User: The target is L-threonylcarbamoyladenylate synthase from an unclassified Hydrogenobaculum.

Target sequence: MAFDVKKINEEGVIDSAIYILNKNMPICSPTDTIYGVLAIDNEEAQELLYKIRRPSKKPFLRLLPDIDFLEMYGFKPNDKVFELSKLEGVSIIIKAQDKSLGFRIPQKGFIKELLDKLKKPLLAPSCNKEGEPPAKSIEEAISYFKDEIPLYIDGGFIESPPSTIVEIEQNTIKIVREGMSIDKVKELINKL

Starting nanobody, numbered sequentially along the chain: EVQLVESGGGLVQAGESLRLSCAASGSDLEEYDVGWYRQPPGKQREGVAAINRDYLTDYAESVKGRFAISKANAKNTVYLQMNSLRPEDTAVYYCKVYKGGKDYWGQGTQVTVSS

The predicted pose of the binder on its target:
């Protein structure tokens, strides 16, 4: 069928993105790291995202507008979570006995503007079919999904170091992947 | 060419623990989803645990709270920590990588849990 491609700096692009997202449809968009397939975190949108992006139904990373949204998932942020969440390109996995949640809070760029206006968490896997490498351009993203995604936001060629991933369980903090802001993460962990 | 080698299986008594390892060559496990599967005697292979490139995990209901999957980037290895083992956990355990639309399997390691 049909899909739209809009440049990241095109007037009204955020309103177009919000319109599609609020209809429980995905978009392809630049994030604070790489291109992602973004959908609102509700049951209808999640099921569609599983179908087109992750048939295995393995869990998705979330992008949150701010730390207060963490409570929607049954987690109460402590000072460690709060401070780590403010670092650029840092993803946090909060673990409890039988549940976990992976999230990041974008600090700048188009994705921050989008989240600030949308005021809803987004599911945000990388922009690729399951088992394939992430798209680095809108052309690659379109080759993966075609009209399965109604809106593609073109941010040009995007290549980024991976996010740093920190696991937090009770009072234990573990760096499980080194990436963006790793020096600041290590410095912060030494203070806490 | 992806090659996966499981190790750490053995004979243990119910209630004990084992740690399985899956070492990879020919592919960087950091980039892909990795899973543990098991085949009980006379039964079909079934999923046990998975970890994706975002380090998010998923578990079969029968093992939740008892098993834990993890990655060791520096060793290109994925682990399965199995606690509170039961006789019904007896199986050949396999690791799997899904890459380029194909499943790559290890040879398997036997876990036997005696009552």
């Amino acid at each position: 069928m049909a899909f739209d491609v809009k440049k990241i700096n095109e007037e009204g692009v955020i309103d177009s993105a919000i319109y599609i997202l609020n209809k429980n449809m995905p978009i392809c968009s630049p994030t604070d790291t790489i291109y992602g397939v973004l959908a609102i975190d509700n049951e209808e949108a999640q099921e569609l995202l599983y179908k087109i992006r992750r048939p295995s139904k393995k869990p998705f990373l979330r992008l949150l507008p701010d730390i207060d949204f963490l409570e929607m998932y049954g987690f109460k942020p402590n000072d460690k979570v709060f401070e780590l969440s403010k670092l650029e390109g840092v993803s946090i996995i909060i673990k409890a006995q039988d549940k976990s949640l992976g999230f990041r809070i974008p600090q700048k760029g188009f994705i921050k503007e989008l989240l600030d206006k949308l005021k809803k968490p987004l599911l945000a896997p990388s922009c690729n079919k399951e088992g394939e490498p992430p798209a680095k351009s809108i052309e690659e993203a379109i080759s993966y999904f075609k009209d399965e995604i109604p809106l593609y936001i073109d941010g040009g060629f995007i290549e980024s170091p991976p996010s740093t991933i920190v696991e937090i369980e009770q009072n234990t903090i573990k760096i499980v992947r080194e990436g963006m802001s790793i020096d600041k993460v290590k410095e912060l962990i030494n203070k806490l | 060419e992806v090659q996966l080698v499981e190790s750490g299986g053995g004979l243990v008594q119910a209630g004990e623990s084992l740690r399985l390892s899956c070492a990879a060559s020919g592919s960087d496990l950091e980039e892909y989803d990795v899973g543990w599967y098991r085949q009980p005697p006379g039964k079909q292979r079934e999923g046990v645990a998975a970890i994706n490139r975002d380090y998010l995990t998923d578990y079969a209901e029968s093992v939740k709270g008892r098993f834990a999957i993890s990655k060791a980037n520096a060793k290109n290895t994925v682990y399965l920590q199995m606690n509170s083992l039961r006789p019904e956990d007896t199986a050949v355990y396999y690791c799997k990588v899904y890459k380029g639309g194909k499943d790559y399997w290890g040879q398997g390691t036997q876990v036997t849990v005696s009552s």

Model: Every structure here, and every gain, loss or tie in binding, is computed rather than measured.

User: Would you keep the D33L+Y55Q+G101R variant or drop it?

Model: Drop it; predicted binding is far worse, so the starting design remains the parent. In that design, CDR1's D33 lies against target K58 and near the like-charged E130, CDR2's Y55 rests on target I165, V176 and R177, and CDR3's G101 grazes target E132. Losing the aromatic ring could be costly, but the variant has no reliable placement on the target, and the three mutations can't be separated.

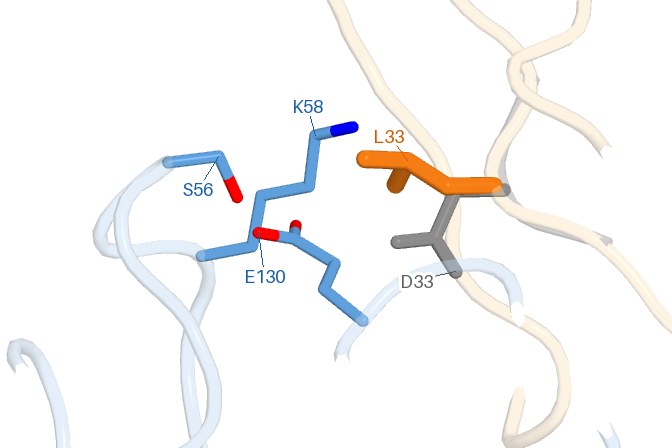
D33L overlaid on the parent's pose near target S56, K58 and E130, with the old side chain gray, the new one orange and target residues blue. Here and below, any dashes link polar atoms that lie close in one sampled model; a bond that most other predictions lack is treated as absent in the text.

User: A50G: good idea or bad idea for binding?

Model: Good idea; predicted affinity rises. A50 in CDR2 presses against target K58, whereas glycine only brushes it, and the binder's D58 gains a salt bridge to that lysine. Removing the methyl group probably gives the lysine room to reach a charged partner. This variant becomes the parent.

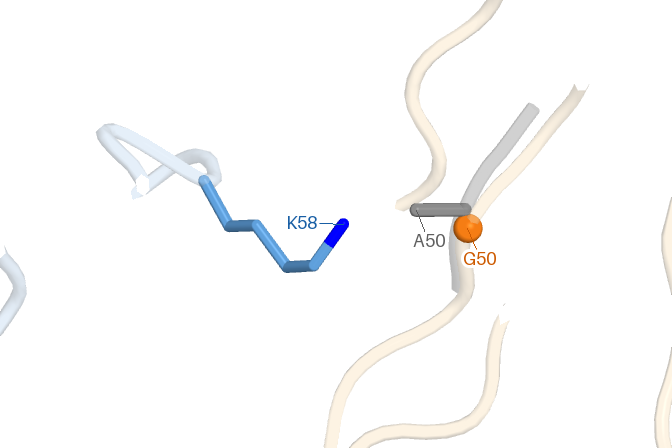
A50G beside target K58.

User: Would G100R hurt the binder's grip on the target?

Model: No, predicted binding holds about steady. G100 in CDR3 makes a backbone-to-backbone hydrogen bond with target G131. Arginine preserves it, lies against target E132 and P133, and forms a salt bridge with E132. The charges suit each other, yet the added contacts bring no clear gain, so the parent is unchanged.

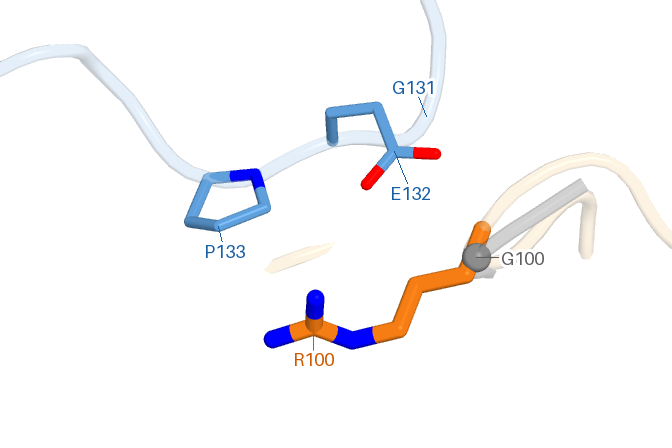
G100R with target G131, E132 and P133.

User: Does the D54Y variant bind less well than the parent?

Model: Yes, far less well in the prediction. D54 in CDR2 sits against target L61. Tyrosine might seem a better neighbor for leucine, but the variant finds no dependable binding position. The site may need aspartate's compact shape, its charge or both, and D54 stays.

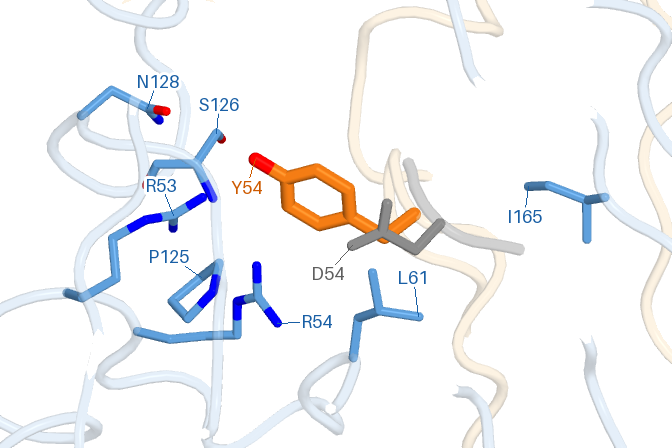
D54Y overlaid on the parent's pose, with target residues including R53, R54, L61 and I165.

User: Choose one label for Y98W+G100A: beneficial, detrimental or neutral.

Model: Detrimental, as predicted binding falls. Y98 in CDR3 contacts target E130 and G131, while tryptophan retains only G131. Alanine at binder position 100 keeps the backbone hydrogen bond to G131. The larger ring may fit this loop less well, though neither mutation is tested alone. Both are dropped.

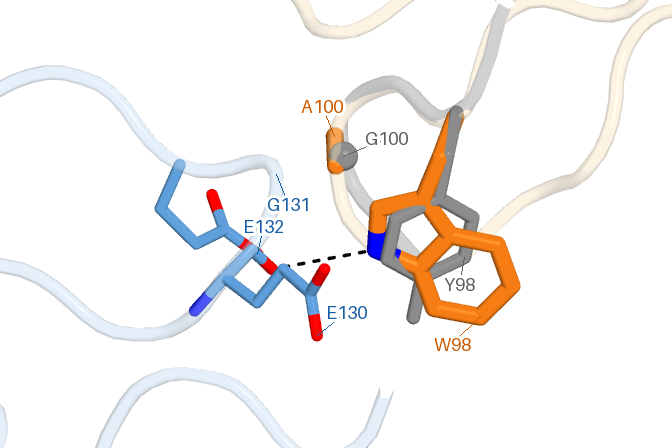
Y98W+G100A with target E130, G131 and E132.

User: Would you keep E31L+Y55F+G100R or drop it?

Model: Drop it; binding is predicted to suffer. Position 31 in CDR1 has no stable target contact as either glutamate or leucine. The binder's F55 keeps tyrosine's contacts with target I165, V176 and R177. Its R100 retains the backbone bond to target G131 and adds contact with E132 and P133, this time without a salt bridge. Elsewhere, binder E30 loses its salt bridge to target R177, which may contribute, but no single mutation can be blamed.

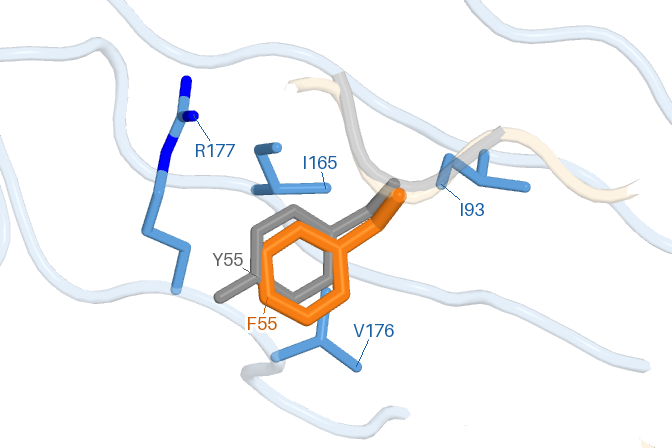
Y55F with target I93, I165, V176 and R177.

User: Is N52F+Y55F+Y98I a good idea or a bad one?

Model: A bad one; predicted binding drops sharply, and the parent stays. N52 in CDR2 normally hydrogen-bonds to the backbone of target P59, which a phenylalanine side chain cannot do. The variant also alters the ring lying on target I165, V176 and R177 and removes the one against E130 and G131. With no trustworthy model of the complex, the cause remains open.

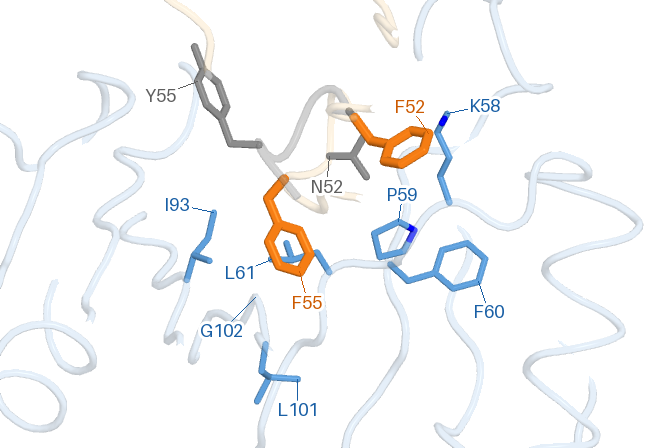
N52F+Y55F overlaid on the parent's pose, with target residues including K58, P59, F60 and I93.

User: Would G50R+D54E weaken the grip?

Model: Yes, greatly, according to the prediction, so it isn't kept. Where glycine left space, the binder's R50 hydrogen-bonds to the backbone of target S56 but presses its positive charge against K58. That lysine loses its salt bridge to binder D58 and gains one to D33. Binder position 54 trades contact with target L61 for a salt bridge to target R54, and binder R53 gains a hydrogen bond to target E132's backbone. Crowding and repulsion at K58 may outweigh these new bonds, though D54E could also contribute.

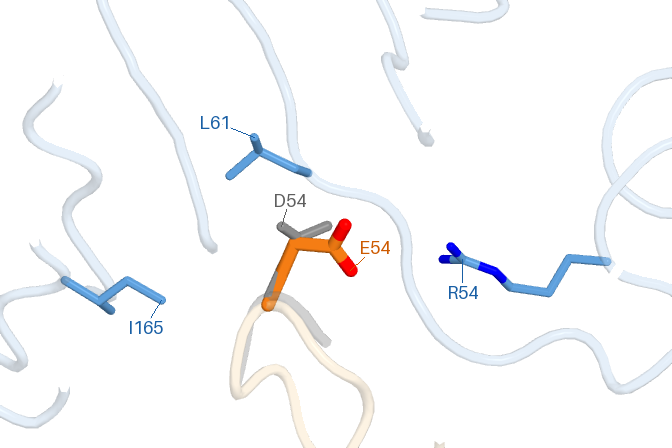
D54E with target R54, L61 and I165.

User: Does D54V+G100R bind less well than the parent?

Model: Yes, it is predicted to bind much less well and is discarded. The parent's D54 touches target L61 and its G100 bonds to target G131, but the variant can't be placed with any certainty. Since G100R alone is about neutral on this parent, suspicion falls on the uncharged, branched valine.

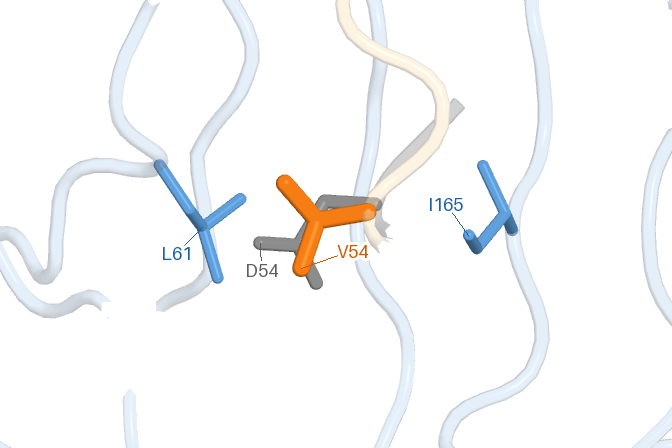
D54V overlaid on the parent's pose beside target L61 and I165.

User: Beneficial, detrimental or neutral: E30Y+Y32D+D54E?

Model: Detrimental in the prediction, leaving the parent in place. In CDR1, Y30 gives up glutamate's salt bridge to target R177, and D32 loses tyrosine's faint contact with target G131. The binder's E54 only skims target L61, I93 and I165, where aspartate sat firmly against L61. A new hydrogen bond from binder N73 to the backbone of target V176 apparently doesn't compensate for these losses.

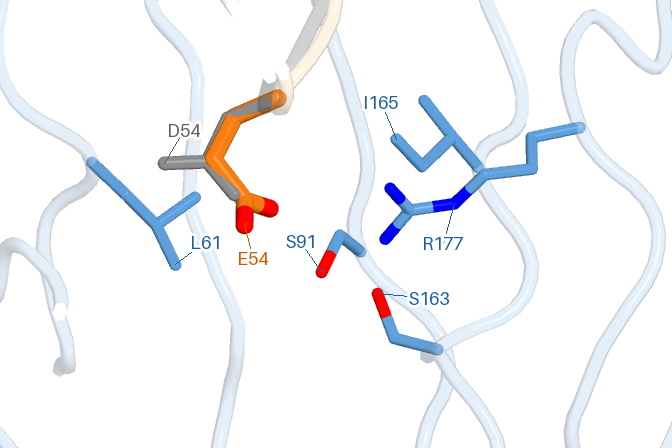
D54E with target L61, S91, S163, I165 and R177.

User: Keep or drop E31L+Y32D+N52S?

Model: Keep it; predicted binding improves, making this the new parent. The binder's L31 now rests on target P133, a nonpolar pairing that glutamate didn't make, while D32 grazes target G131 as tyrosine did. S52 gives up asparagine's hydrogen bond to the target P59 backbone and lightly touches R54, K58 and P59.

The wider interface shifts too. Binder D33 gains a salt bridge to target R54, and framework Y37 hydrogen-bonds to target K58. Meanwhile, binder E30 and R53 lose their bonds to target R177, and Y55 leaves target I165. The smaller serine may permit this rearrangement, but the credit belongs to the trio.

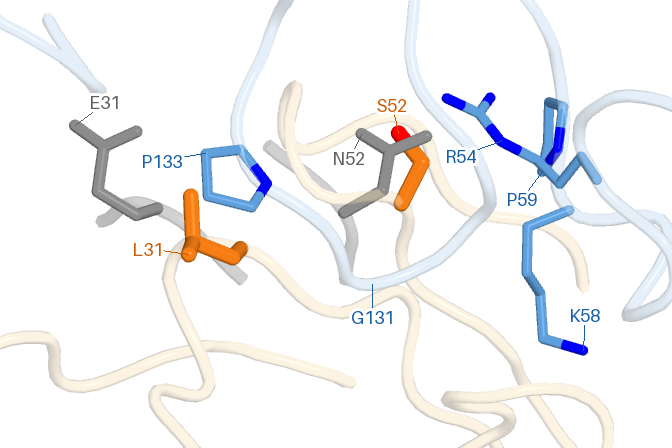
E31L and N52S with target R54, K58, P59, G131 and P133.

User: And Y55F+G100R, good idea or bad?

Model: Good; computed affinity rises, and both mutations join the parent. The binder's F55 lies on target V176 and R177 just as tyrosine did, suggesting that the hydroxyl is dispensable. G100 only brushed target E130 and E132 in the rearranged interface, whereas R100 forms a salt bridge with E132. That is a plausible source of the gain, though it isn't isolated. The same pair appeared in an earlier variant that fared worse, so its value seems to depend on the surrounding residues.

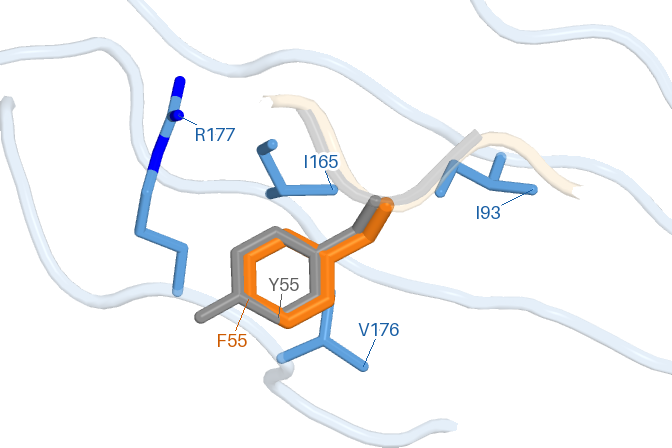
Y55F beside target I93, I165, V176 and R177.

User: Would L31G+S52P+R53E hurt the grip?

Model: Yes, predicted binding weakens severely, so the parent stands. Glycine removes the side chain that touches target P133, and proline constrains CDR2 where serine skims target R54, K58 and P59. The binder's R53 hydrogen-bonds to target S126 but sits near the target's own R53, so reversing its charge looks attractive. However, no credible bound arrangement emerges, and any benefit could be masked by the other mutations.

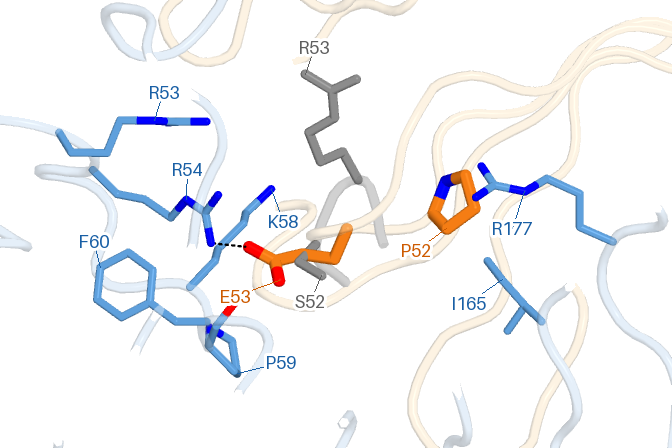
S52P+R53E with target residues including R53, R54, K58, P59 and R177.

User: Does L31F bind less well than the parent?

Model: No, about as well, by prediction. Leucine contacts target P133, and phenylalanine extends across both P133 and P134. Aromatic rings generally suit proline surfaces, but the extra coverage brings no clear advantage here. The binder keeps L31.

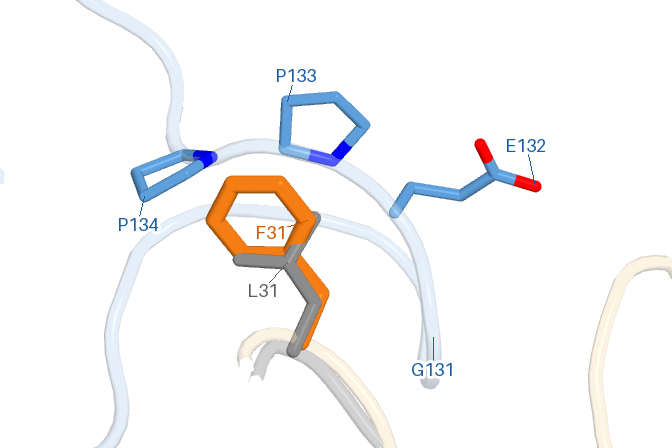
L31F with target G131, E132, P133 and P134.

User: Which label fits D54V alone: beneficial, detrimental or neutral?

Model: Detrimental, with a large predicted loss. In this parent, the binder's D54 forms a salt bridge with target R177. Valine can't supply that charge, and the modelled complex becomes unreliable. Valine and tyrosine also fared badly before this bridge appeared, so aspartate's shape or polarity probably matters as well. D54 is retained.

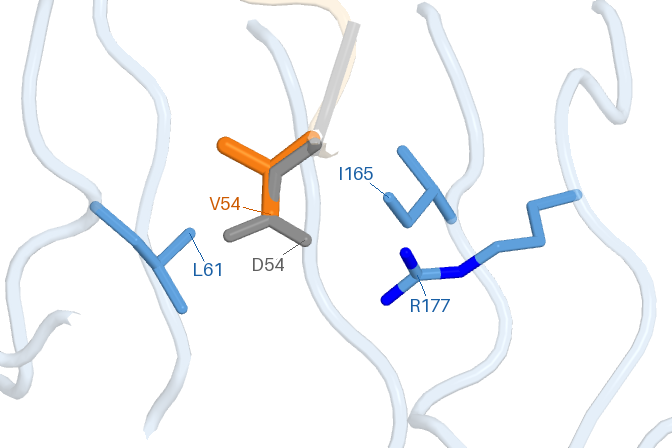
D54V overlaid on the parent's pose near target L61, I165 and R177.

User: Would you keep or drop G50A+S52N+R100G?

Model: Drop it; predicted binding suffers badly. These reversions restore several starting contacts: binder A50 meets target K58, N52 bonds to the P59 backbone, and G100 bonds to G131. Binder R53 and F55 also regain target R177 and I165, respectively. But the salt bridge to target E132 disappears, and binder D33 loses its bridge to target R54 and its contact with E130. The newer, charge-paired arrangement seems preferable, although the three effects are entangled.

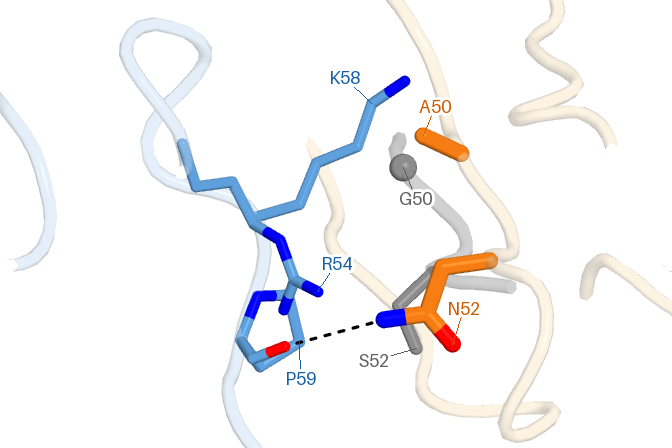
G50A and S52N with target R54, K58 and P59.

User: G50D: good idea or bad idea?

Model: Bad idea; predicted affinity falls steeply, and G50 stays. Glycine only brushes target K58, while aspartate presses against it and forms a salt bridge. Yet binder Y37 loses its hydrogen bond to that lysine, and binder D33 loses close contact with target R54 and E130. Gains between binder R53 and target R177, and between binder R100 and target E132, don't rescue it. Alanine, arginine and aspartate at position 50 all accompany poorer predictions than glycine, suggesting that space matters more here than complementary charge.

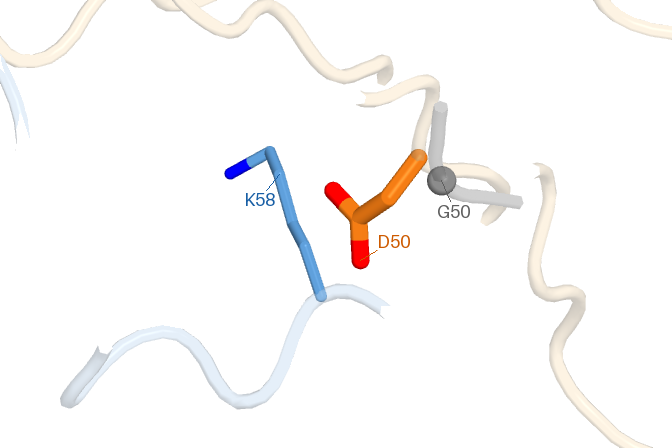
G50D beside target K58.

User: Which design is best overall, and what does this target want from a binder?

Model: The best carries E31L+Y32D+A50G+N52S+Y55F+G100R. It is predicted to bind far better than the starting design, and its interface is modelled with confidence.

Final sequence: EVQLVESGGGLVQAGESLRLSCAASGSDLELDDVGWYRQPPGKQREGVAGISRDFLTDYAESVKGRFAISKANAKNTVYLQMNSLRPEDTAVYYCKVYKRGKDYWGQGTQVTVSS

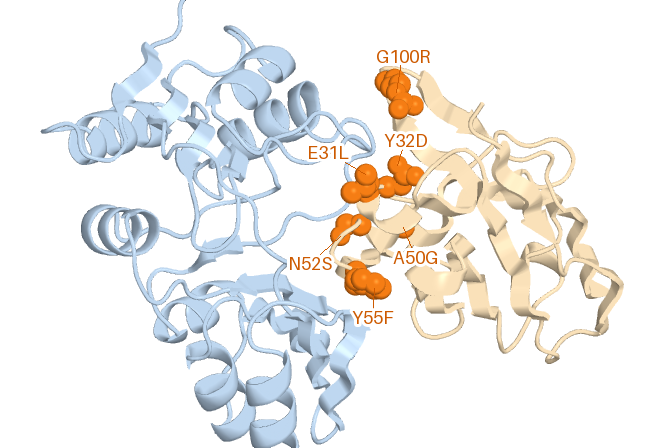
The whole final complex, with the target pale blue, the binder pale orange and side chains that differ from the start shown as orange spheres.

The predictions most clearly favor two features of the binder's CDR2: glycine at 50, which appears to leave room for target K58, and aspartate at 54, which ends up paired with target R177. Beside them, an aromatic residue at 55 covers target V176 and R177, while L56, never varied, contacts target P59, F60, L61, I93 and G102. A small serine at 52 is favored as part of a combination.

Around that core, the favored design pairs binder D33 with target R54, framework Y37 with target K58, and R100 with target E132, although arginine at 100 brings no clear gain when tried alone on an earlier parent. Binder Y98 lies against target P55 and E130, and K99 bonds to the backbone of target G131. At binder position 31, either leucine or phenylalanine suits target P133.

The predictions argue against filling position 50, even with an acid, and against hydrophobic replacements for D54. Variants with glutamate at 54, phenylalanine or proline at 52, or replacements for Y98 also fare worse, though only alongside other mutations. An added salt bridge is not enough to improve predicted binding, especially when it displaces neighboring contacts.